Mutating a minibinder against a Pseudomonas Nudix hydrolase domain-containing protein

Target sequence: MSGKERRYKARATIICLRSGKVLLVRKKGGKWNFPGGTVEAGEQPVQAAARELEEETRLRCLGLLQLCSVEVGNIVHHVFTTQFDDYTEAVADNEIVACKWVRREQLDGTALTANATALMLRRLPALCAG

Starting binder sequence: MENLIKAFFAILKFLRSLKSKEERKKFLEKMKKGPKGEFSKKFLKKFLKKQGVEIKDDENAKFYLPPDGGIQFEVVLKN

This is the structural model for those sequences.
């Protein structure tokens, strides 16, 4: 009988909007994902969202709205959204090799990670063309 | 939720229009304290109506302004 305690993993994910586009990031050799990362010990999910966004894209947002928390496999994703002005550009940093703004209606034609695909399929209001 | 997102984005757009971090702090403090020293739903509703956004009294939302975890607003919007 295993006595080992399973640890929950929590991630923060940020759906960044600019006009009709959403921000995606990509690691070397990987598919496109939303900015985000693991919630560290002693950190609230909203803090992780802001930290990961800046680390990965050099963007600093003025605020975050929590949309939901969803389970994808054995990971709980805390999903936030924010908005930038039309001329905002992201700069790939940390482990990210590329950033791009993609029109929301073109997401289903984008090579997304499993996690990003799962979130897109949830039809979150920030990702739907209203 | 769509009205909540519109409300939040209207606040962000207004904050971006302010000239300095100090002016943004002043606006957020006014929104936070209101007439009773707590989150001012009346101030928020008046501000948002001026921006063309109507919010309901019976919904809750968590707006993190600024996002680094200082202050959480709970906005009760109607259903």
């Amino acid at each position: 009988m295993s006595g080992k305690e399973r640890r929950y993993k929590a991630r923060a994910t940020i759906i960044c909007l600019r006009s009709g586009k959403v921000l995606l990031v990509r690691k070397k050799g990987g598919k496109w994902n939303f900015p985000g990362g693991t919630v560290e010990a002693g950190e609230q999910p909203v803090q992780a969202a802001a930290r990961e966004l800046e680390e990965e894209t050099r963007l600093r947002c003025l605020g975050l709205l929590q949309l939901c928390s969803v389970e994808v496999g054995n990971i709980v994703h805390h999903v936030f959204t924010t908005q930038f002005d039309d001329y905002t550009e992201a700069v790939a940093d940390n482990e990210i090799v590329a950033c791009k703004w993609v029109r929301r209606e073109q997401l289903d034609g984008t090579a997304l990670t499993a996690n990003a695909t799962a979130l897109m399929l949830r039809r979150l209001p920030a990702l739907c063309a209203g | 939720m769509e009205n909540l997102i519109k409300a939040f984005f209207a606040i962000l757009k207004f904050l971006r229009s302010l000239k300095s971090k100090e002016e943004r702090k002043k606006f957020l403090e006014k929104m936070k304290k209101g007439p009773k020293g707590e989150f001012s739903k009346k101030f928020l509703k008046k501000f948002l109506k001026k921006q063309g956004v109507e919010i309901k009294d019976d919904e809750n939302a968590k707006f993190y302004l600024p996002p680094d975890g200082g202050i959480q607003f709970e906005v009760v919007l109607k259903n």

All structures and binding outcomes here are computer predictions, not measurements.

1. What I5L/L65E produces is weaker predicted binding than the starting design, which remains the parent sequence. In the binder's first helix, L5 keeps contact with target L65 and P125 but loses L67. On the first strand, E65 finds no steady partner. The binder also shifts, breaking the backbone hydrogen bond from its Y64 to target L64, so the cost is hard to assign.

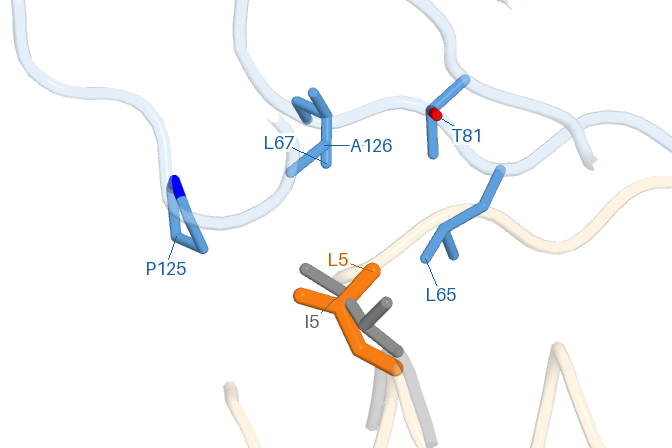
I5L near target L65, L67 and P125, with the old side chain gray, the new one orange and target residues blue. Throughout, dashed lines are the polar contacts of just the one model drawn; the text follows the consensus of the predictions, so the two can differ.

2. Calculations indicate that L12Q/G69I disfavors complex formation. Binder L12 lies against target L62 and Q83; glutamine keeps the first contact and hydrogen-bonds to target T82 and the Q83 backbone. Loop residue I69 reaches target L62, but binder R16 loses a hydrogen bond to Q83. The new bonds may not repay the cost of taking a polar group out of water. The parent sequence stays.

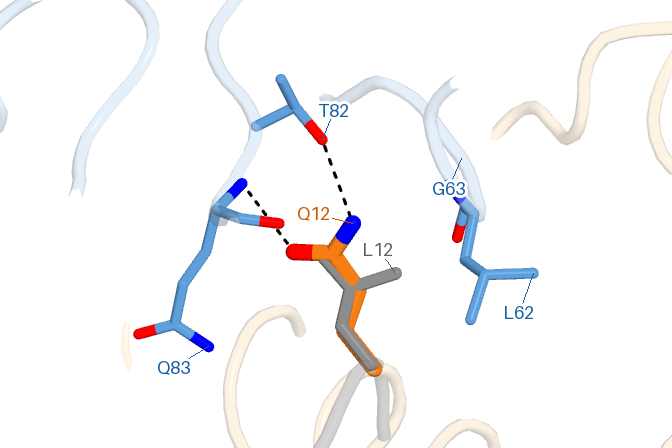
L12Q with target L62, T82 and Q83.

3. The model suggests that L4Y/L15K/L65I leaves affinity lower than before. Helix residues Y4 and K15 engage target L65 and L62 more fully than the leucines did, while binder I65 remains marginal. However, binder I5, F9 and R24 lose contact with target L67, T82 and L62, respectively, perhaps outweighing those gains. None of the mutations is kept.

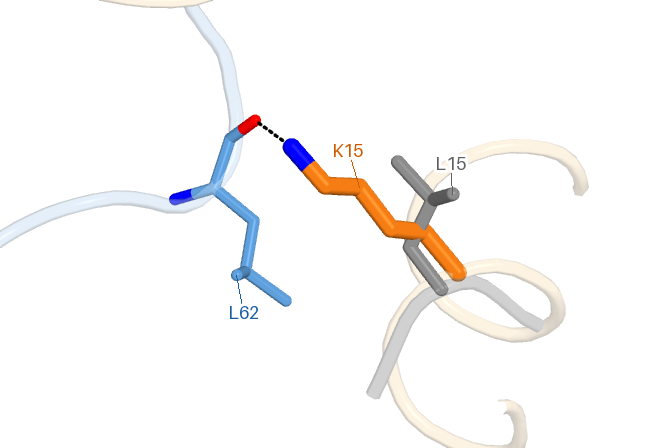
L15K beside target L62.

4. Introduce M1H/L12M/R24Q and predicted binding declines. Binder H1 only grazes target P125, M12 holds target L62 but lets go of Q83, and Q24, in the second helix, largely withdraws from L62. Each mutation thins the packing without adding anything, a plausible reason why the parent sequence prevails.

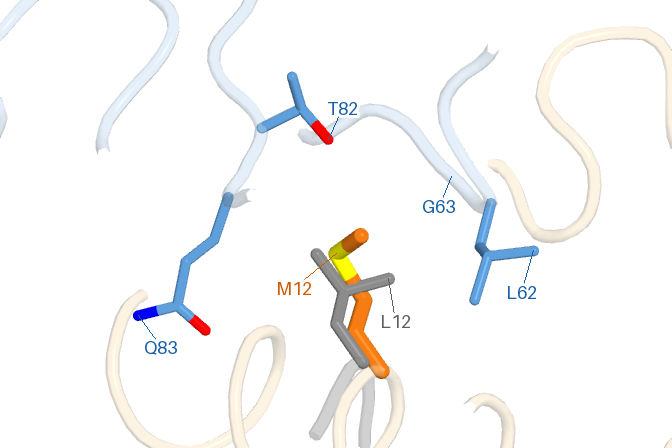
L12M with target L62, T82 and Q83.

5. What L12Q/Y64V/G69E produces is much weaker predicted binding, and it is discarded. Binder V64 preserves the backbone bond to target L64 and the contact with V46, but lacks the ring that rested on L64 and F80. Binder Q12 makes its hydrogen bonds but leaves target L62, and E69 has no stable partner. Since design 2 also carries L12Q, the steeper fall points to the lost ring, the added charge, or both.

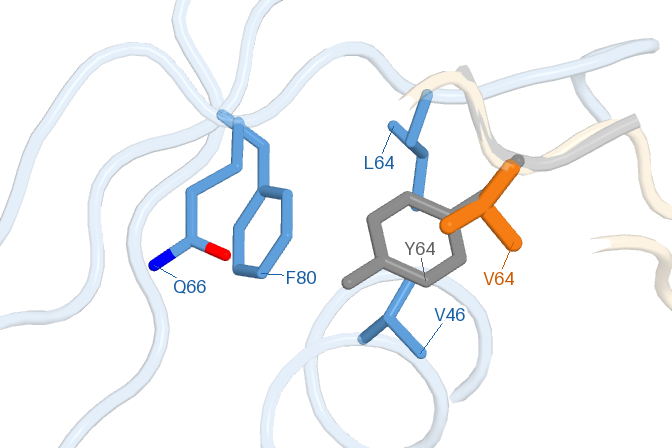
Y64V with target V46, L64 and F80.

6. Calculations indicate that M1L/I5L/L12W works against complex formation. Binder L1 adds target L67, while L5 trades target L65 and L67 for A126. The large W12 spreads onto target F84 and D85 and hydrogen-bonds to the Q83 backbone, but binder R16 loses both of its bonds to Q83. Tryptophan may be displacing a useful neighbor. The parent sequence is unchanged.

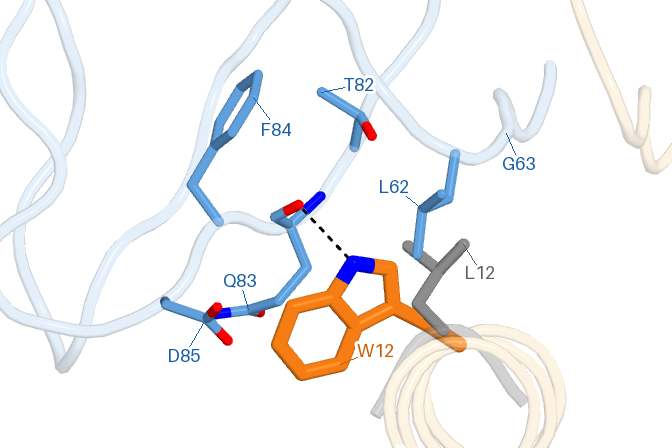
L12W with target L62, Q83, F84 and D85.

7. The model suggests that R24Y/P67S lowers affinity. Binder P67, in a loop, nestles against target A50, C61, G63 and L64, a largely nonpolar patch suited to its ring; serine holds none of these. Binder Y24 likewise gives up the arginine's contact with target L62. Either loss could matter, and neither mutation is retained.

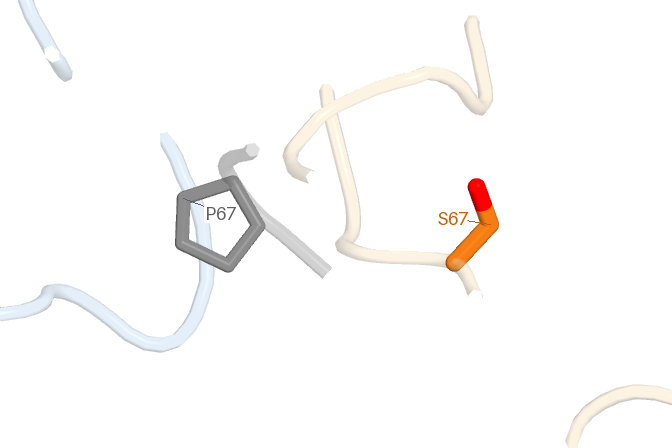
P67S, with the old binder laid onto the new pose and no target residue near enough to draw.

8. Introduce F8W/F63M/L65I and the result is a steep decline in predicted binding, so the parent sequence stands. Binder W8 covers target G63, L64 and L65 just as phenylalanine does. Strand residue M63 loosens the hold on target L65, and binder I65 stays peripheral. These modest contact changes do not explain so large a drop.

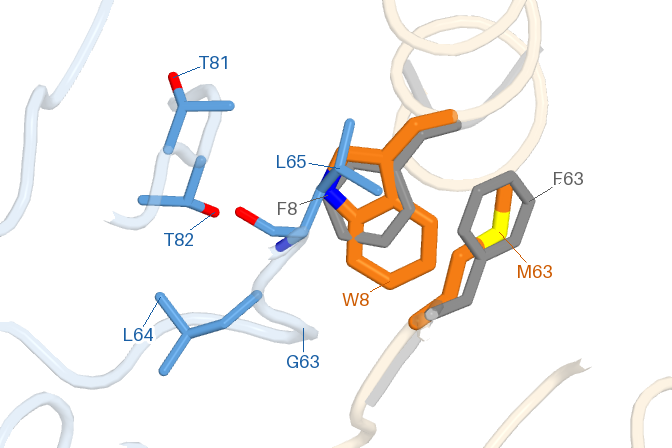
F8W and F63M with target G63, L64 and L65.

9. What F8L/P66R/I71V produces is tighter predicted binding, and this becomes the parent sequence. Binder L8 keeps target L64 and L65, exchanging G63 for T81. Where proline scarcely meets the target, strand residue R66 lies against target L62, pairs with its backbone and hydrogen-bonds to the C61 backbone. Proline has no amide hydrogen to donate, so replacing it plausibly improves strand pairing, although its effect is not isolated. Binder V71 makes no lasting contact.

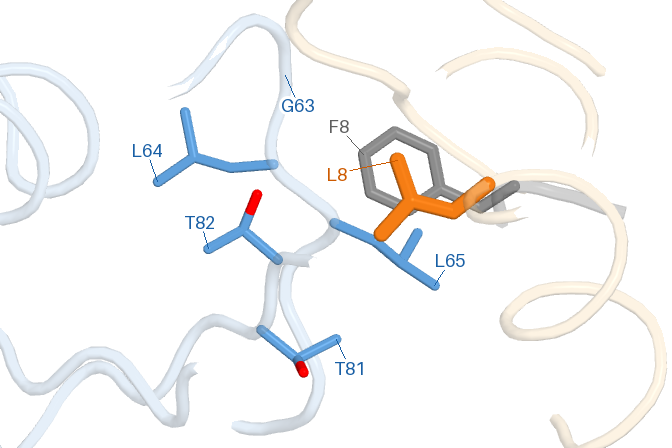
F8L with target G63, L64, L65 and T81.

10. Calculations indicate that L8A/L12Q/L65Y disfavors the complex relative to design 9, which is retained. The small binder A8 keeps only target L65, losing L64 and T81. Binder Q12 again bonds to target T82 and Q83, and again binder R16 loses a bond to Q83. Binder Y65 picks up target G63, apparently too little to offset the thinner hydrophobic packing along the helix.

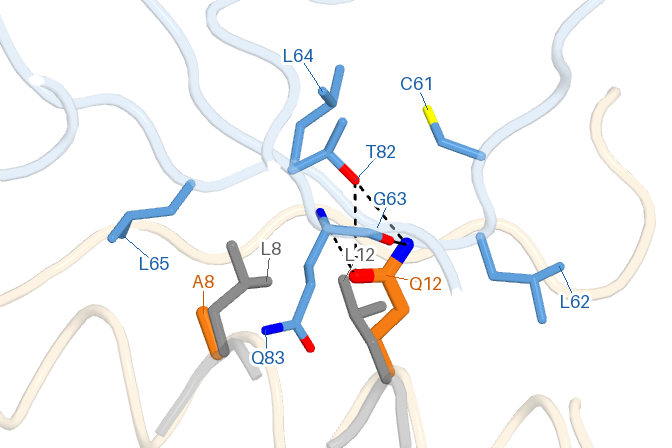
L12Q and L8A with target L62, L64, L65, T82 and Q83.

11. The model suggests that G69A/Q72F leaves affinity higher than before, and both mutations enter the parent sequence. On the binder's second strand, Q72 touches only target V46, whereas phenylalanine spans V46, A50 and L64, a hydrophobic patch well matched to an aromatic ring. Binder A69 merely brushes target R60, making F72 the likelier contributor. Binder R16 also gains a salt bridge to target D85.

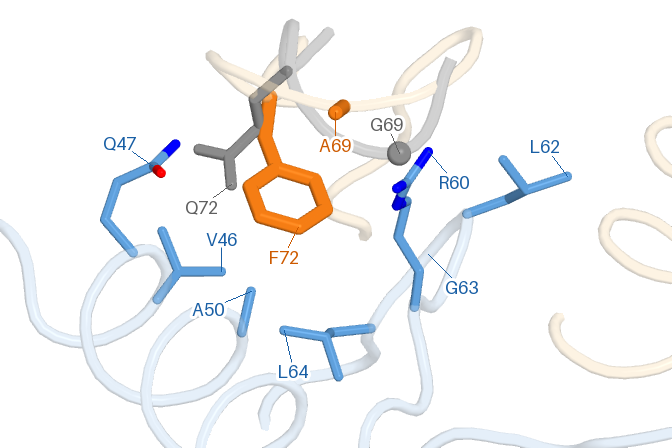
Q72F and G69A with target V46, A50, R60 and L64.

12. Introduce L8N/R66Y/F72H and predicted binding falls below that of design 11, which is kept. Binder N8 retains just target L65, and H72 only skims target V46 and Q47. Binder Y66 adds packing on target G63 and L64 but loses the bond to C61. Placing polar side chains at two hydrophobic sites probably costs more than tyrosine recovers.

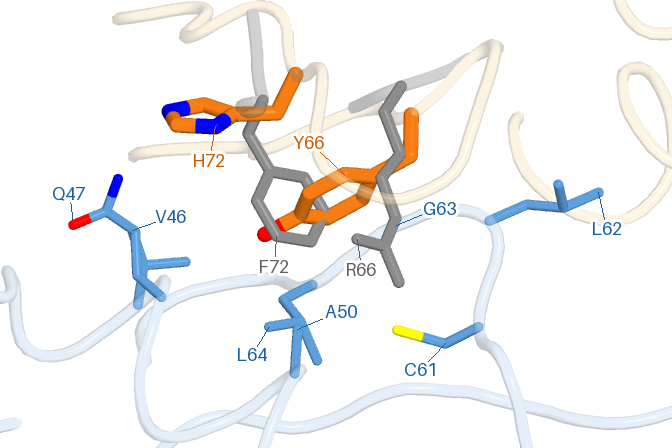
R66Y and F72H with target V46, Q47, C61, L62 and L64.

13. What R16M/L65Y/D68S produces is weaker predicted binding. Binder M16 rests on target F84 and D85 but cannot reproduce arginine's hydrogen bonds to Q83 or its salt bridge to D85. Binder S68 forfeits a salt bridge to target R60, and Y65 finds no steady contact. The lost polar links are a reasonable explanation, though the binder also moves. The parent sequence stays.

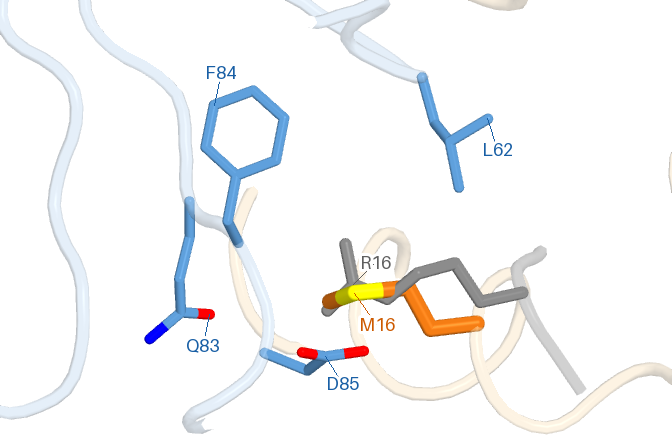
R16M with target Q83, F84 and D85.

14. Calculations indicate that M1F/K62R/R66Y disfavors complex formation, so it is set aside. Binder F1 adds target L67, and R62 preserves a backbone bond to target Q66. Binder Y66 reaches target A50 and G63 but again drops the C61 bond, while binder F72 loses target A50 and L64. The two rings may be competing for one patch.

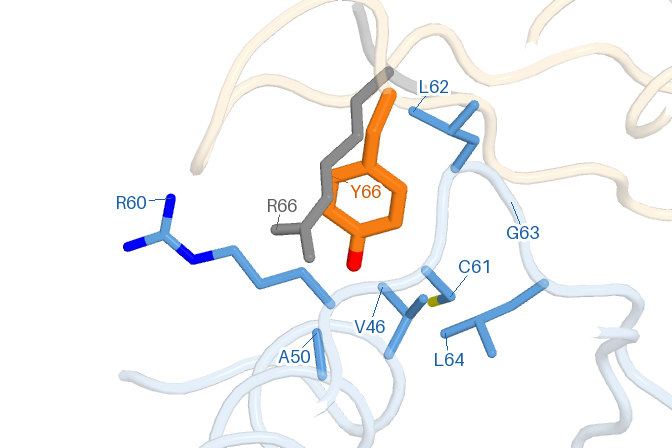
R66Y with target A50, C61, L62 and G63.

15. The model suggests that A69L/F72V reduces affinity. Binder L69 reaches target Q47, but V72 abandons target V46, A50 and L64 and only grazes L62. The pose shifts, and binder L8 loses target L65 and T82. As with histidine in design 12, removing the phenylalanine accompanies a decline, supporting its value. Design 11 remains the parent sequence.

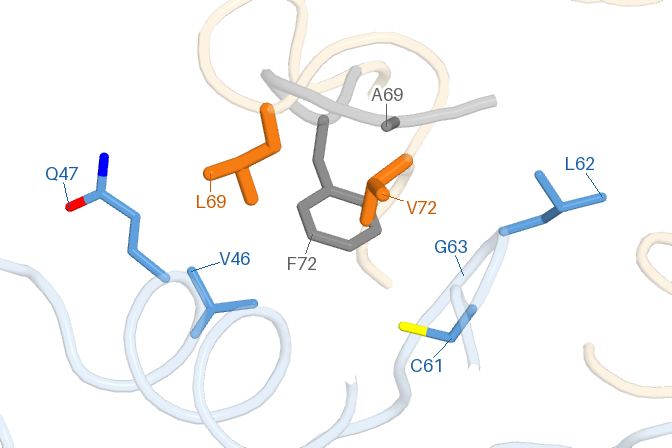
F72V and A69L near target V46, Q47 and L62, with the old binder laid onto the new pose.

16. Introduce I5L/L8F/F14K and predicted binding improves, giving a new parent sequence. The restored binder F8 adds target G63 to leucine's contacts with L64, L65, T81 and T82. Binder L5 keeps only target P125, and position 14 has no steady contact before or after. The pose shifts, bringing binder L4 onto target L65 and A69 onto V46, while the R16 salt bridge disappears. Since I5L also occurs in two declines and F8L in an improvement, these residues' value probably depends on context.

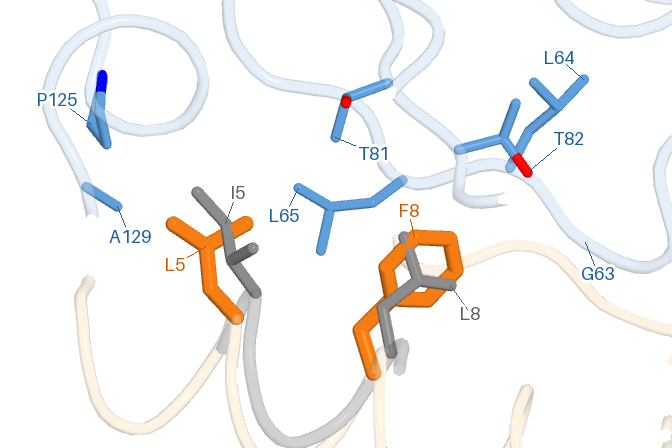
L8F and I5L with target G63, L64, L65, T81, T82 and P125.

Design 16 is the best overall, with far better predicted binding than the start and a confidently modelled interface. It carries I5L/F14K/P66R/G69A/I71V/Q72F.

Final binder sequence: MENLLKAFFAILKKLRSLKSKEERKKFLEKMKKGPKGEFSKKFLKKFLKKQGVEIKDDENAKFYLRPDAGVFFEVVLKN

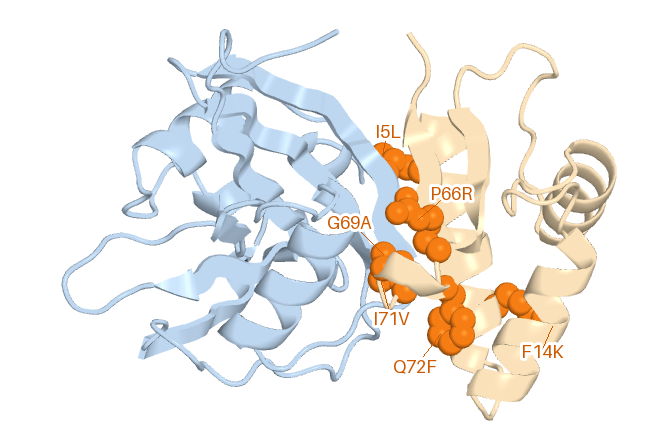
The final complex, with the target pale blue, the binder pale orange and side chains that differ from the start as orange spheres.

The predictions favor a binder that covers target residues 62–65 and 81–83 with a hydrophobic helix face and pairs a strand with the target's backbone. On the helix, they favor phenylalanine or leucine at binder position 8, leucine at 12, and arginine at 16 to hydrogen-bond with target Q83. Binder F9, present throughout, covers target L17 and Q83, while M1 and L5 cover P125.

Along the strands and their connecting loop, the favored combination is binder R66, a small residue at 69 and F72, though their partners depend on the pose. In the final complex, R66 bonds to target Q44, A69 meets V46 and Q47, and F72 lies against L62. Binder F72, F73 and V75 supply the backbone pairing with target L62, L64 and Q66.

The predictions disfavor designs with alanine, asparagine or tryptophan at binder position 8; glutamine, methionine or tryptophan at 12; methionine at 16; tyrosine at 66; larger residues at 69; or histidine or valine at 72. Losing binder Y64 or P67 also accompanies declines in the starting pose. Because every mutation is tested alongside others, these preferences are inferences from combinations.